Reading a minibinder's interface with D-aminoacyl-tRNA deacylase

The target is bacterial D-aminoacyl-tRNA deacylase, an enzyme that removes D-amino acids from mischarged tRNAs. Its site combines an exposed strand edge, a neighbouring hydrophobic patch and a long loop. The binder is a 91-residue miniprotein.

Target sequence: MKVLMQRVSEAHVDVSGRTVGAIDNGLLLFIGIEKHDDTALVDRMVERIIGYRVFADERGKMNWDVRDAGGALLAISQFTLVADTRKGRRPSFSSAADPVLARPLYEHCVAQLKAHGLPVATGVFAAEMQVSLVNDGPVTFMLEM

Starting binder: MKKFEYNKEFRSAEVSVYLGEGMFAFFEGSFKNEKEFKKFLKENLKFLEKLEKEYGDLEPIVEIFFFDKNGQVLMFVQASIEKMIERLKLN

Computed backbone of the complex, before any changes:
Amino acid sequence: MKVLMQRVSEAHVDVSGRTVGAIDNGLLLFIGIEKHDDTALVDRMVERIIGYRVFADERGKMNWDVRDAGGALLAISQFTLVADTRKGRRPSFSSAADPVLARPLYEHCVAQLKAHGLPVATGVFAAEMQVSLVNDGPVTFMLEM
Amino acid sequence: MKKFEYNKEFRSAEVSVYLGEGMFAFFEGSFKNEKEFKKFLKENLKFLEKLEKEYGDLEPIVEIFFFDKNGQVLMFVQASIEKMIERLKLN
Repeated sequence: MKVLMQRVSEAHVDVSGRTVGAIDNGLLLFIGIEKHDDTALVDRMVERIIGYRVFADERGKMNWDVRDAGGALLAISQFTLVADTRKGRRPSFSSAADPVLARPLYEHCVAQLKAHGLPVATGVFAAEMQVSLVNDGPVTFMLEM
Repeated sequence: MKKFEYNKEFRSAEVSVYLGEGMFAFFEGSFKNEKEFKKFLKENLKFLEKLEKEYGDLEPIVEIFFFDKNGQVLMFVQASIEKMIERLKLN
């Protein structure tokens, strides 16, 4: 499982020209599911995301996680993040899960983020989507498990 | 459906295609002005048309990340290969 995590001052997702999810201050999450992933691995990734100290405290030090900062999450499913781009323009195989296999684990990930009491917005799984954002920082991390 | 609009903060893009059956293809470009952005979109269209011809029955999914000069994501787009081709043809 890989998650591209980006700190934002705002982000939103449009489907067919209509905004279906939006956040202000928080984290934008691009979630990539792999064939070896299971719910236990997803649960551990959720803990890692919500506890990641990427927000400034009262003294300007990166001691706050998203809960401390009162931030929200925008969780976007995507399918190519886990693919090895080093192979160039030729078709290649990857550890990425097919959309059918990825959907329940992505939905579980969103449910677990919500279960921790965080505001979570989403796009529509495997839909036509356009995500727009304003970087806050920038602060960006690729999380892998 | 609307055409891709140039943003002067755009510096590069990564086009990633899930072809189906665990297969992937990639295309990328850098651009520093609107003329080069439009050229990238035309090259992207040709790349996707070739993939649709070869893999269209698998219903490929196209994802595009647009980055600023520091490699930070500014925009992400996802669509079926057919809809992405239709959108690119508007440009």

At the start, the binder's fourth strand pairs with target M129 and V131, while its first three strands meet the loop around target T80. All structures and outcomes here are computed, not measured, so real binding may differ. Each design places replacements in the best binder so far, the incumbent, and is compared with it.

Design 1. Is the interaction likely to be reinforced by F24->R + Q72->L? Prediction: no, likely undermined. On the binder's second strand, F24 packs against target T80, A83, S94 and A96. Arginine instead hydrogen-bonds to the target backbone at T80, L81 and S92, giving up the alanine contacts. In a binder loop, L72 packs more widely but cannot keep glutamine's hydrogen bond to target T140. Either trade may be the cost.

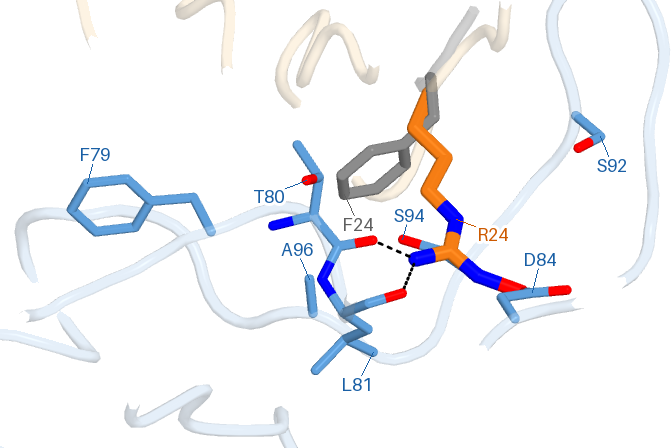
F24->R near target T80, L81, S92 and S94, with the old side chain gray, the new one orange and target residues blue. In every panel, a dashed line is a polar contact in that particular model; a bond that most other predictions lack is treated as absent in the text.

Design 2. Is the M23->Y + V73->S variant going to bind worse? Prediction: yes, much worse, with no reliable placement on the target. Binder M23, on the second strand, has no lasting contact, and loop residue V73 bonds to target N135 through its backbone, as serine also could. These contacts do not explain the drop.

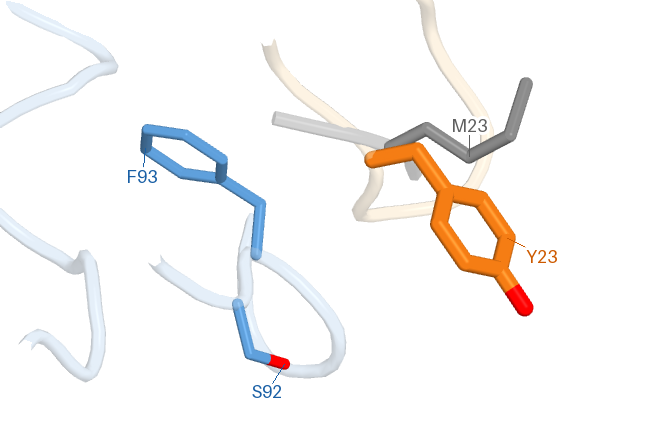
M23->Y beside target S92 and F93.

Design 3. Does M23->L + E63->Q + F67->Y hurt binding? Prediction: yes, severely, and the binder's position becomes uncertain. Only E63, on the third strand, has steady contacts to lose: it hydrogen-bonds to the backbone of target F79 and T80 and to the T80 side chain. Glutamine removes the charge but keeps the reach and can still accept hydrogen bonds, so the cause is unclear.

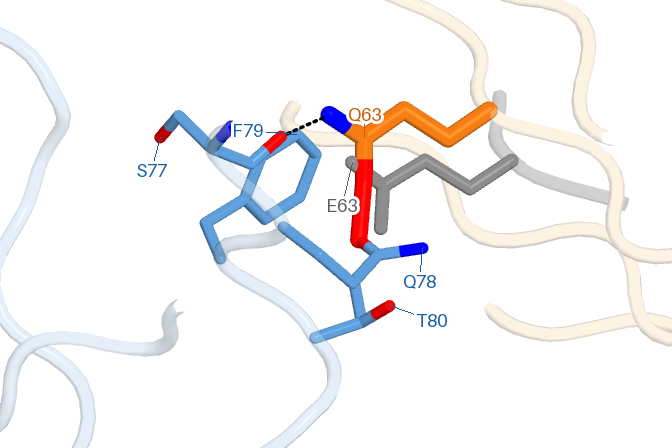
E63->Q with target S77 through T80.

Design 4. Should you prioritize M23->L + E52->Y + E63->Q? Prediction: no, binding falls sharply, and no dependable complex emerges. Binder E52, in the first helix, has no regular contact with the target. The replacements shared with design 3 are natural suspects in this incumbent, but neither is tested alone.

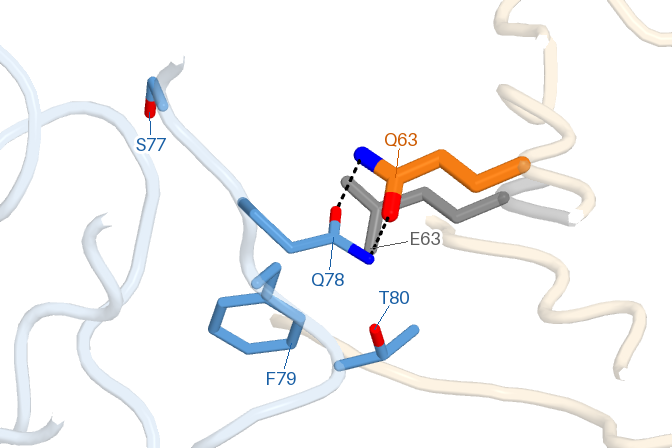
E63->Q near target Q78, F79 and T80.

Design 5. Is the interaction likely to be strengthened by M75->L + Q78->H? Prediction: no, likely much weakened, with the binding arrangement unresolved. Both sit on the binder's fourth strand: M75 rests on target Q130, and binder Q78 packs on target F79 and pairs with the M129 backbone. A branched leucine or a rigid histidine ring may fit this edge less well than the flexible originals.

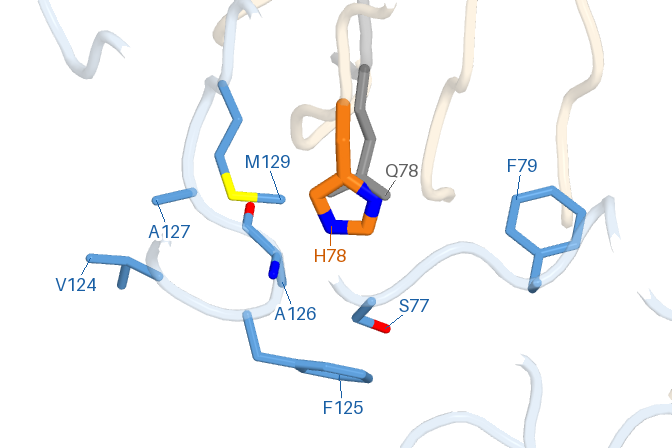
Binder Q78->H among target F79, V124 through A127, and M129.

Design 6. Is the E63->D + R87->K variant going to bind worse? Prediction: yes, far worse. Aspartate still hydrogen-bonds to target Q78 and T80 but loses glutamate's bonds to the F79 and T80 backbone, probably because it is a carbon shorter. In the binder's second helix, lysine drops arginine's hydrogen bond to target Q130. Keeping the charges does not keep the contacts.

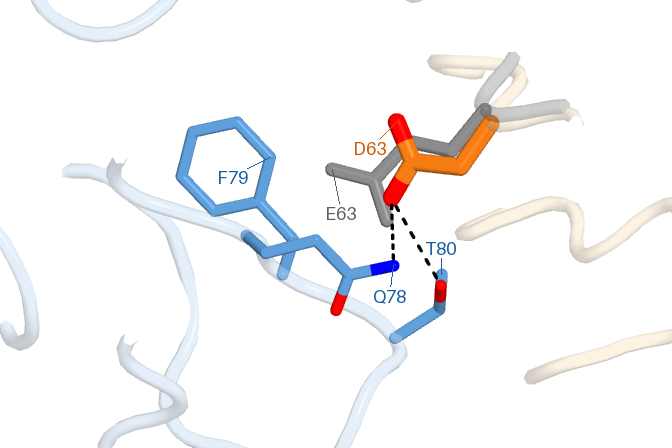
E63->D facing target Q78, F79 and T80.

Design 7. Does Y18->L + F76->V harm binding? Prediction: yes, greatly, leaving no trustworthy pose. On the binder's first strand, Y18 hydrogen-bonds to target D98 and packs on P99. On the fourth, F76 covers target F30, I76, Q78 and V131. Leucine lacks the hydroxyl and valine offers much less hydrophobic surface, so both could contribute.

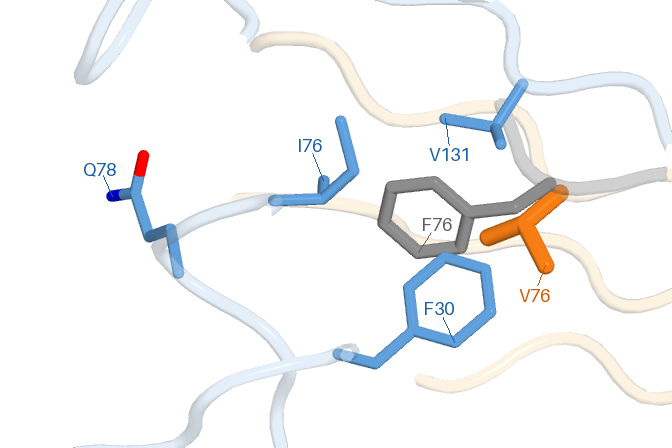
F76->V against target F30, I76, Q78 and V131.

Design 8. Should you put F10->M + S16->G high on your list? Prediction: yes, binding rises. Binder loop position 10 stays clear of the target either way. On the first strand, S16 packs on target T80, whereas glycine only grazes it, and binder Q72 gains packing on target N135. Removing the side chain may let the sheet settle closer, though the contacts do not establish this. Both replacements enter the incumbent.

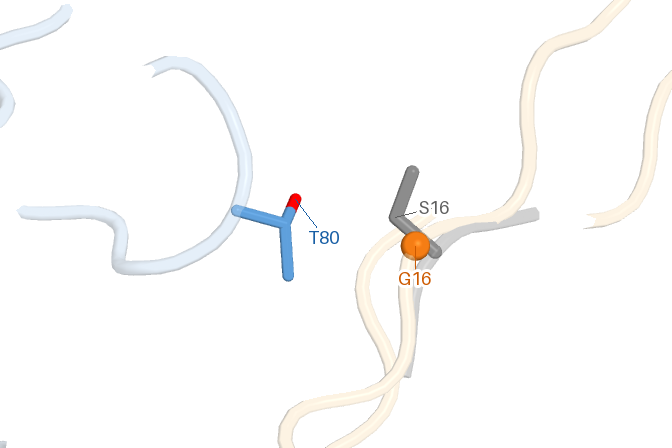
S16->G next to target T80.

Design 9. Is the interaction likely to be reinforced by L19->S + E63->N? Prediction: no, likely badly undermined, and the model cannot settle on a placement. In the incumbent, first-strand L19 lies against target P91, a nonpolar contact that serine would poorly replace. Asparagine, like aspartate, may be too short to reach the target backbone at F79 and T80.

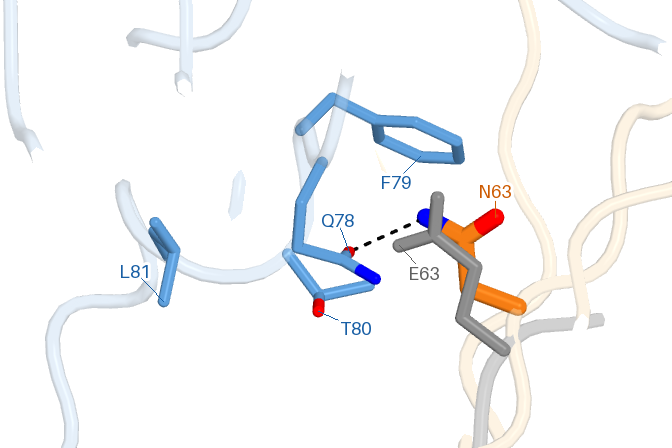
E63->N with target Q78 through L81.

Design 10. Will the A25->N + F47->D + E63->T variant bind worse? Prediction: yes, by a wide margin, with no convincing complex. Binder A25, on the second strand, skims target G88, R89 and P91, perhaps leaving little room for asparagine. F47, in the first helix, packs on target R89, and aspartate removes that ring despite offering a complementary charge. Threonine again shortens position 63. Any of these could matter.

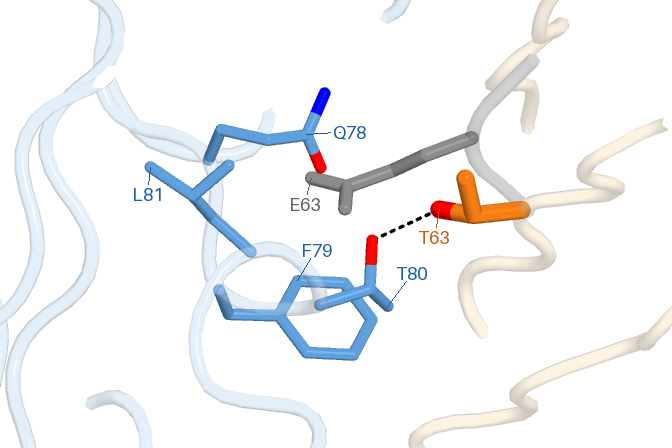
E63->T near target Q78 through L81.

Design 11. Does M23->L + F27->D + F67->Y hurt binding? Prediction: no, it helps. Binder M23 by now touches target F93, and leucine extends that packing to S92. On the same strand, D27 keeps phenylalanine's contact with target R89 and adds a salt bridge, a plausible source of the gain. Y67 makes no steady contact. All three are carried forward, although two also appear in design 3.

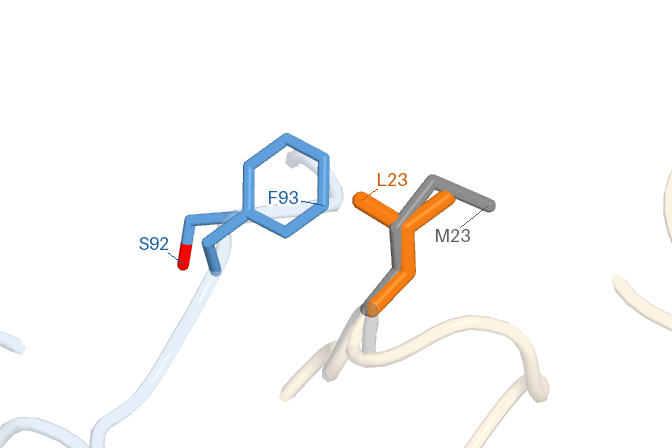
M23->L beside target S92 and F93.

Design 12. Should you prioritize G16->S + L23->M? Prediction: no, binding falls steeply, and the pose becomes unreliable. These reversals put a side chain back near target T80 and remove the leucine lying on target S92 and F93. At least one of the incumbent's two residues appears important, but we cannot tell which.

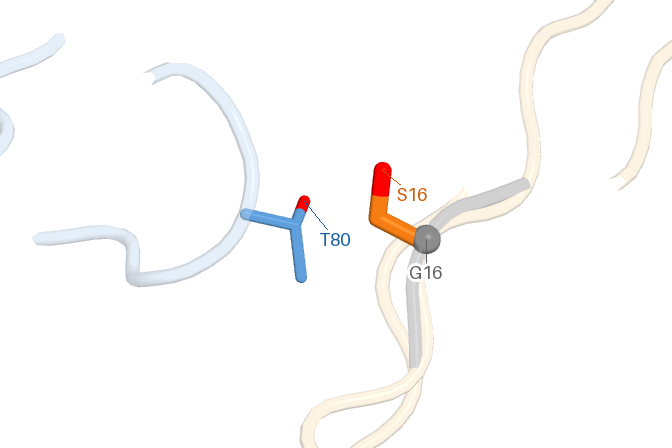
G16->S near target T80, with the variant laid onto the earlier design's pose.

Design 13. Is the interaction likely to be strengthened by N44->L + E63->Q? Prediction: yes, likely strengthened. Position 44, in the binder's first helix, stays off the target, though leucine may stabilize that helix. Q63 preserves glutamate's hydrogen bonds to target F79 and T80. Nearby, binder Y18 and F24 gain packing on target F79, while F65 takes up contact with T80 as F24 and Q63 stop packing there. Given designs 3 and 4, glutamine's value seems to depend on the surrounding sequence. Both replacements join the incumbent.

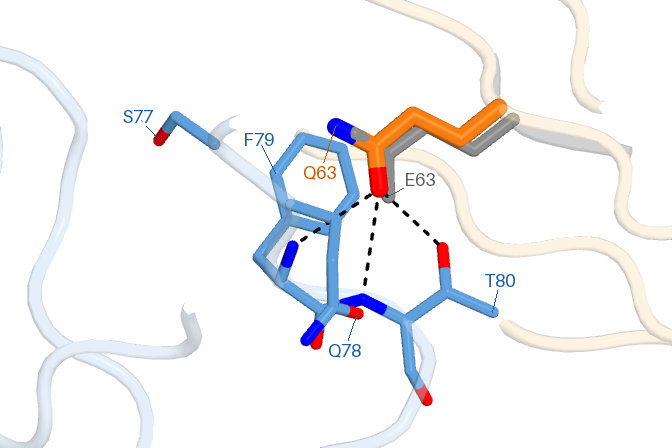
E63->Q alongside target S77 through T80.

Design 14. Is the F24->M + F26->Q variant going to bind worse? Prediction: yes, far worse, with no clear placement. Binder F24 packs on target F79, S94 and A96, and F26 on target T80, A83 and K87. Their backbones also pair with the loop at target S92, G88 and R89. Flexible side chains may fail to hold this second strand in place as the rings do.

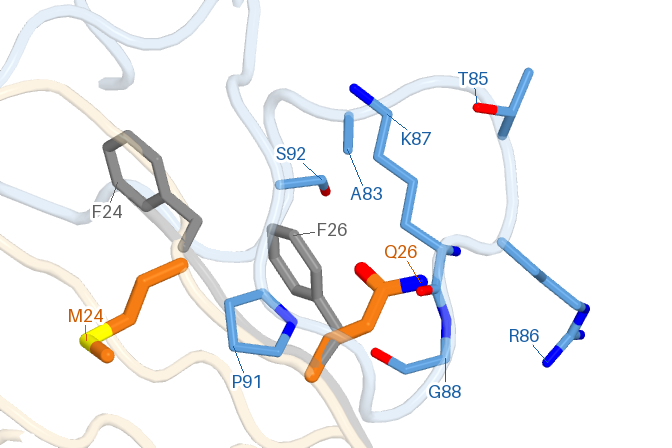
F24->M + F26->Q near target A83, K87, G88 and S92, with the variant laid onto the earlier design's pose.

Design 15. Does F24->W + Y67->R hurt binding? Prediction: yes, it hurts. Tryptophan keeps phenylalanine's contacts and adds target T80, while binder position 67 goes from brushing target L81 to brushing L4. However, binder Y18, D27 and F65 lose packing on target F79, R89 and T80, respectively. The larger ring may displace its neighbours, though the arginine could also be responsible.

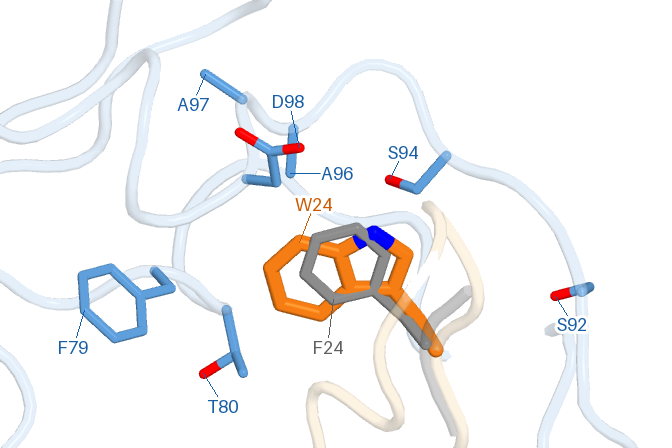
F24->W among target F79, T80, S92, S94 and A96.

Design 16. Should you favor A25->D + V77->L when choosing binders to make? Prediction: no, binding drops sharply. Fourth-strand L77 packs on target Q130 as valine does. D25 packs on target R89 without forming a salt bridge, while binder L19 loses target P91, and L23 and F24 lose their hold on target S92. As with asparagine, a side chain larger than alanine may push the loop away.

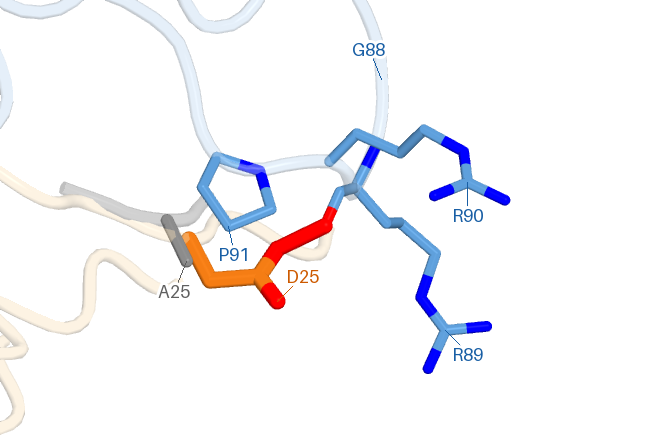
A25->D beside target G88 through P91.

Design 17. Is the interaction likely to be reinforced by L23->M + E43->D + Q63->E? Prediction: no, likely greatly undermined. M23 loses leucine's packing on target S92 and F93, and first-helix D43 loses a faint contact with target R89. Binder F26 and D27 also give up a backbone bond and packing, respectively, with R89. E63 retains its hydrogen bonds, so a loosened grip on the loop seems the likelier explanation.

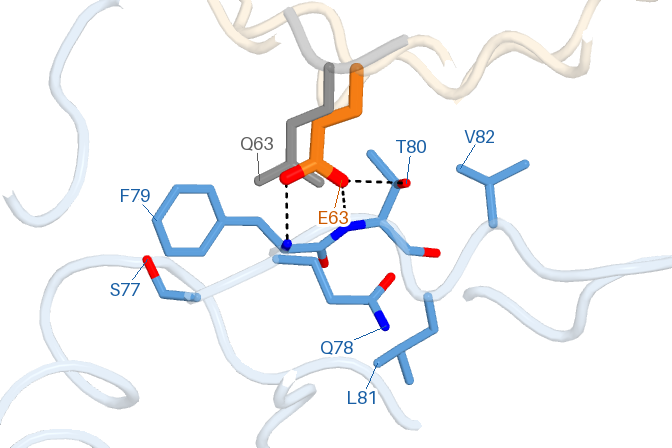
Q63->E with target S77 through V82.

The best overall is design 13, predicted to bind far better than the start. It carries F10->M + S16->G + M23->L + F27->D + N44->L + E63->Q + F67->Y.

Final binder: MKKFEYNKEMRSAEVGVYLGEGLFAFDEGSFKNEKEFKKFLKELLKFLEKLEKEYGDLEPIVQIFFYDKNGQVLMFVQASIEKMIERLKLN

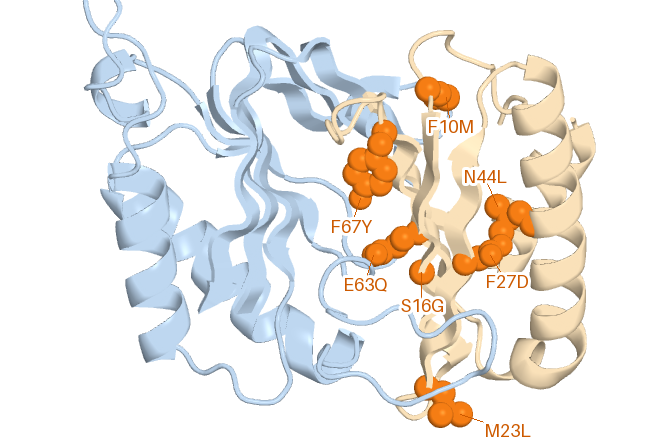
The final complex, with the target pale blue, the binder pale orange and side chains that differ from the start as orange spheres.

What does this target want? The predictions favor a binder that holds both the strand edge and the long loop, though no replacement is tested alone. At the edge, they favor backbone pairing with target M129 and V131, a large hydrophobic F76 over target F30 and I76, flexible M75 and Q78, and R87 reaching target Q130.

Along the loop, they favor binder phenylalanines at 24 and 26, Y18 against target F79 and D98, and leucines at 19 and 23 against target P91 through F93. Target R89 suits an acidic D27 together with an aromatic F47. Binder position 63 needs a long hydrogen-bond acceptor for the target's F79 and T80 backbone: glutamine in the final context, with glutamate making the same bonds.

The predictions argue against shortening binder position 63, enlarging G16 or A25, returning to methionine at 23, or exchanging the interface rings for smaller, bulkier or more polar side chains.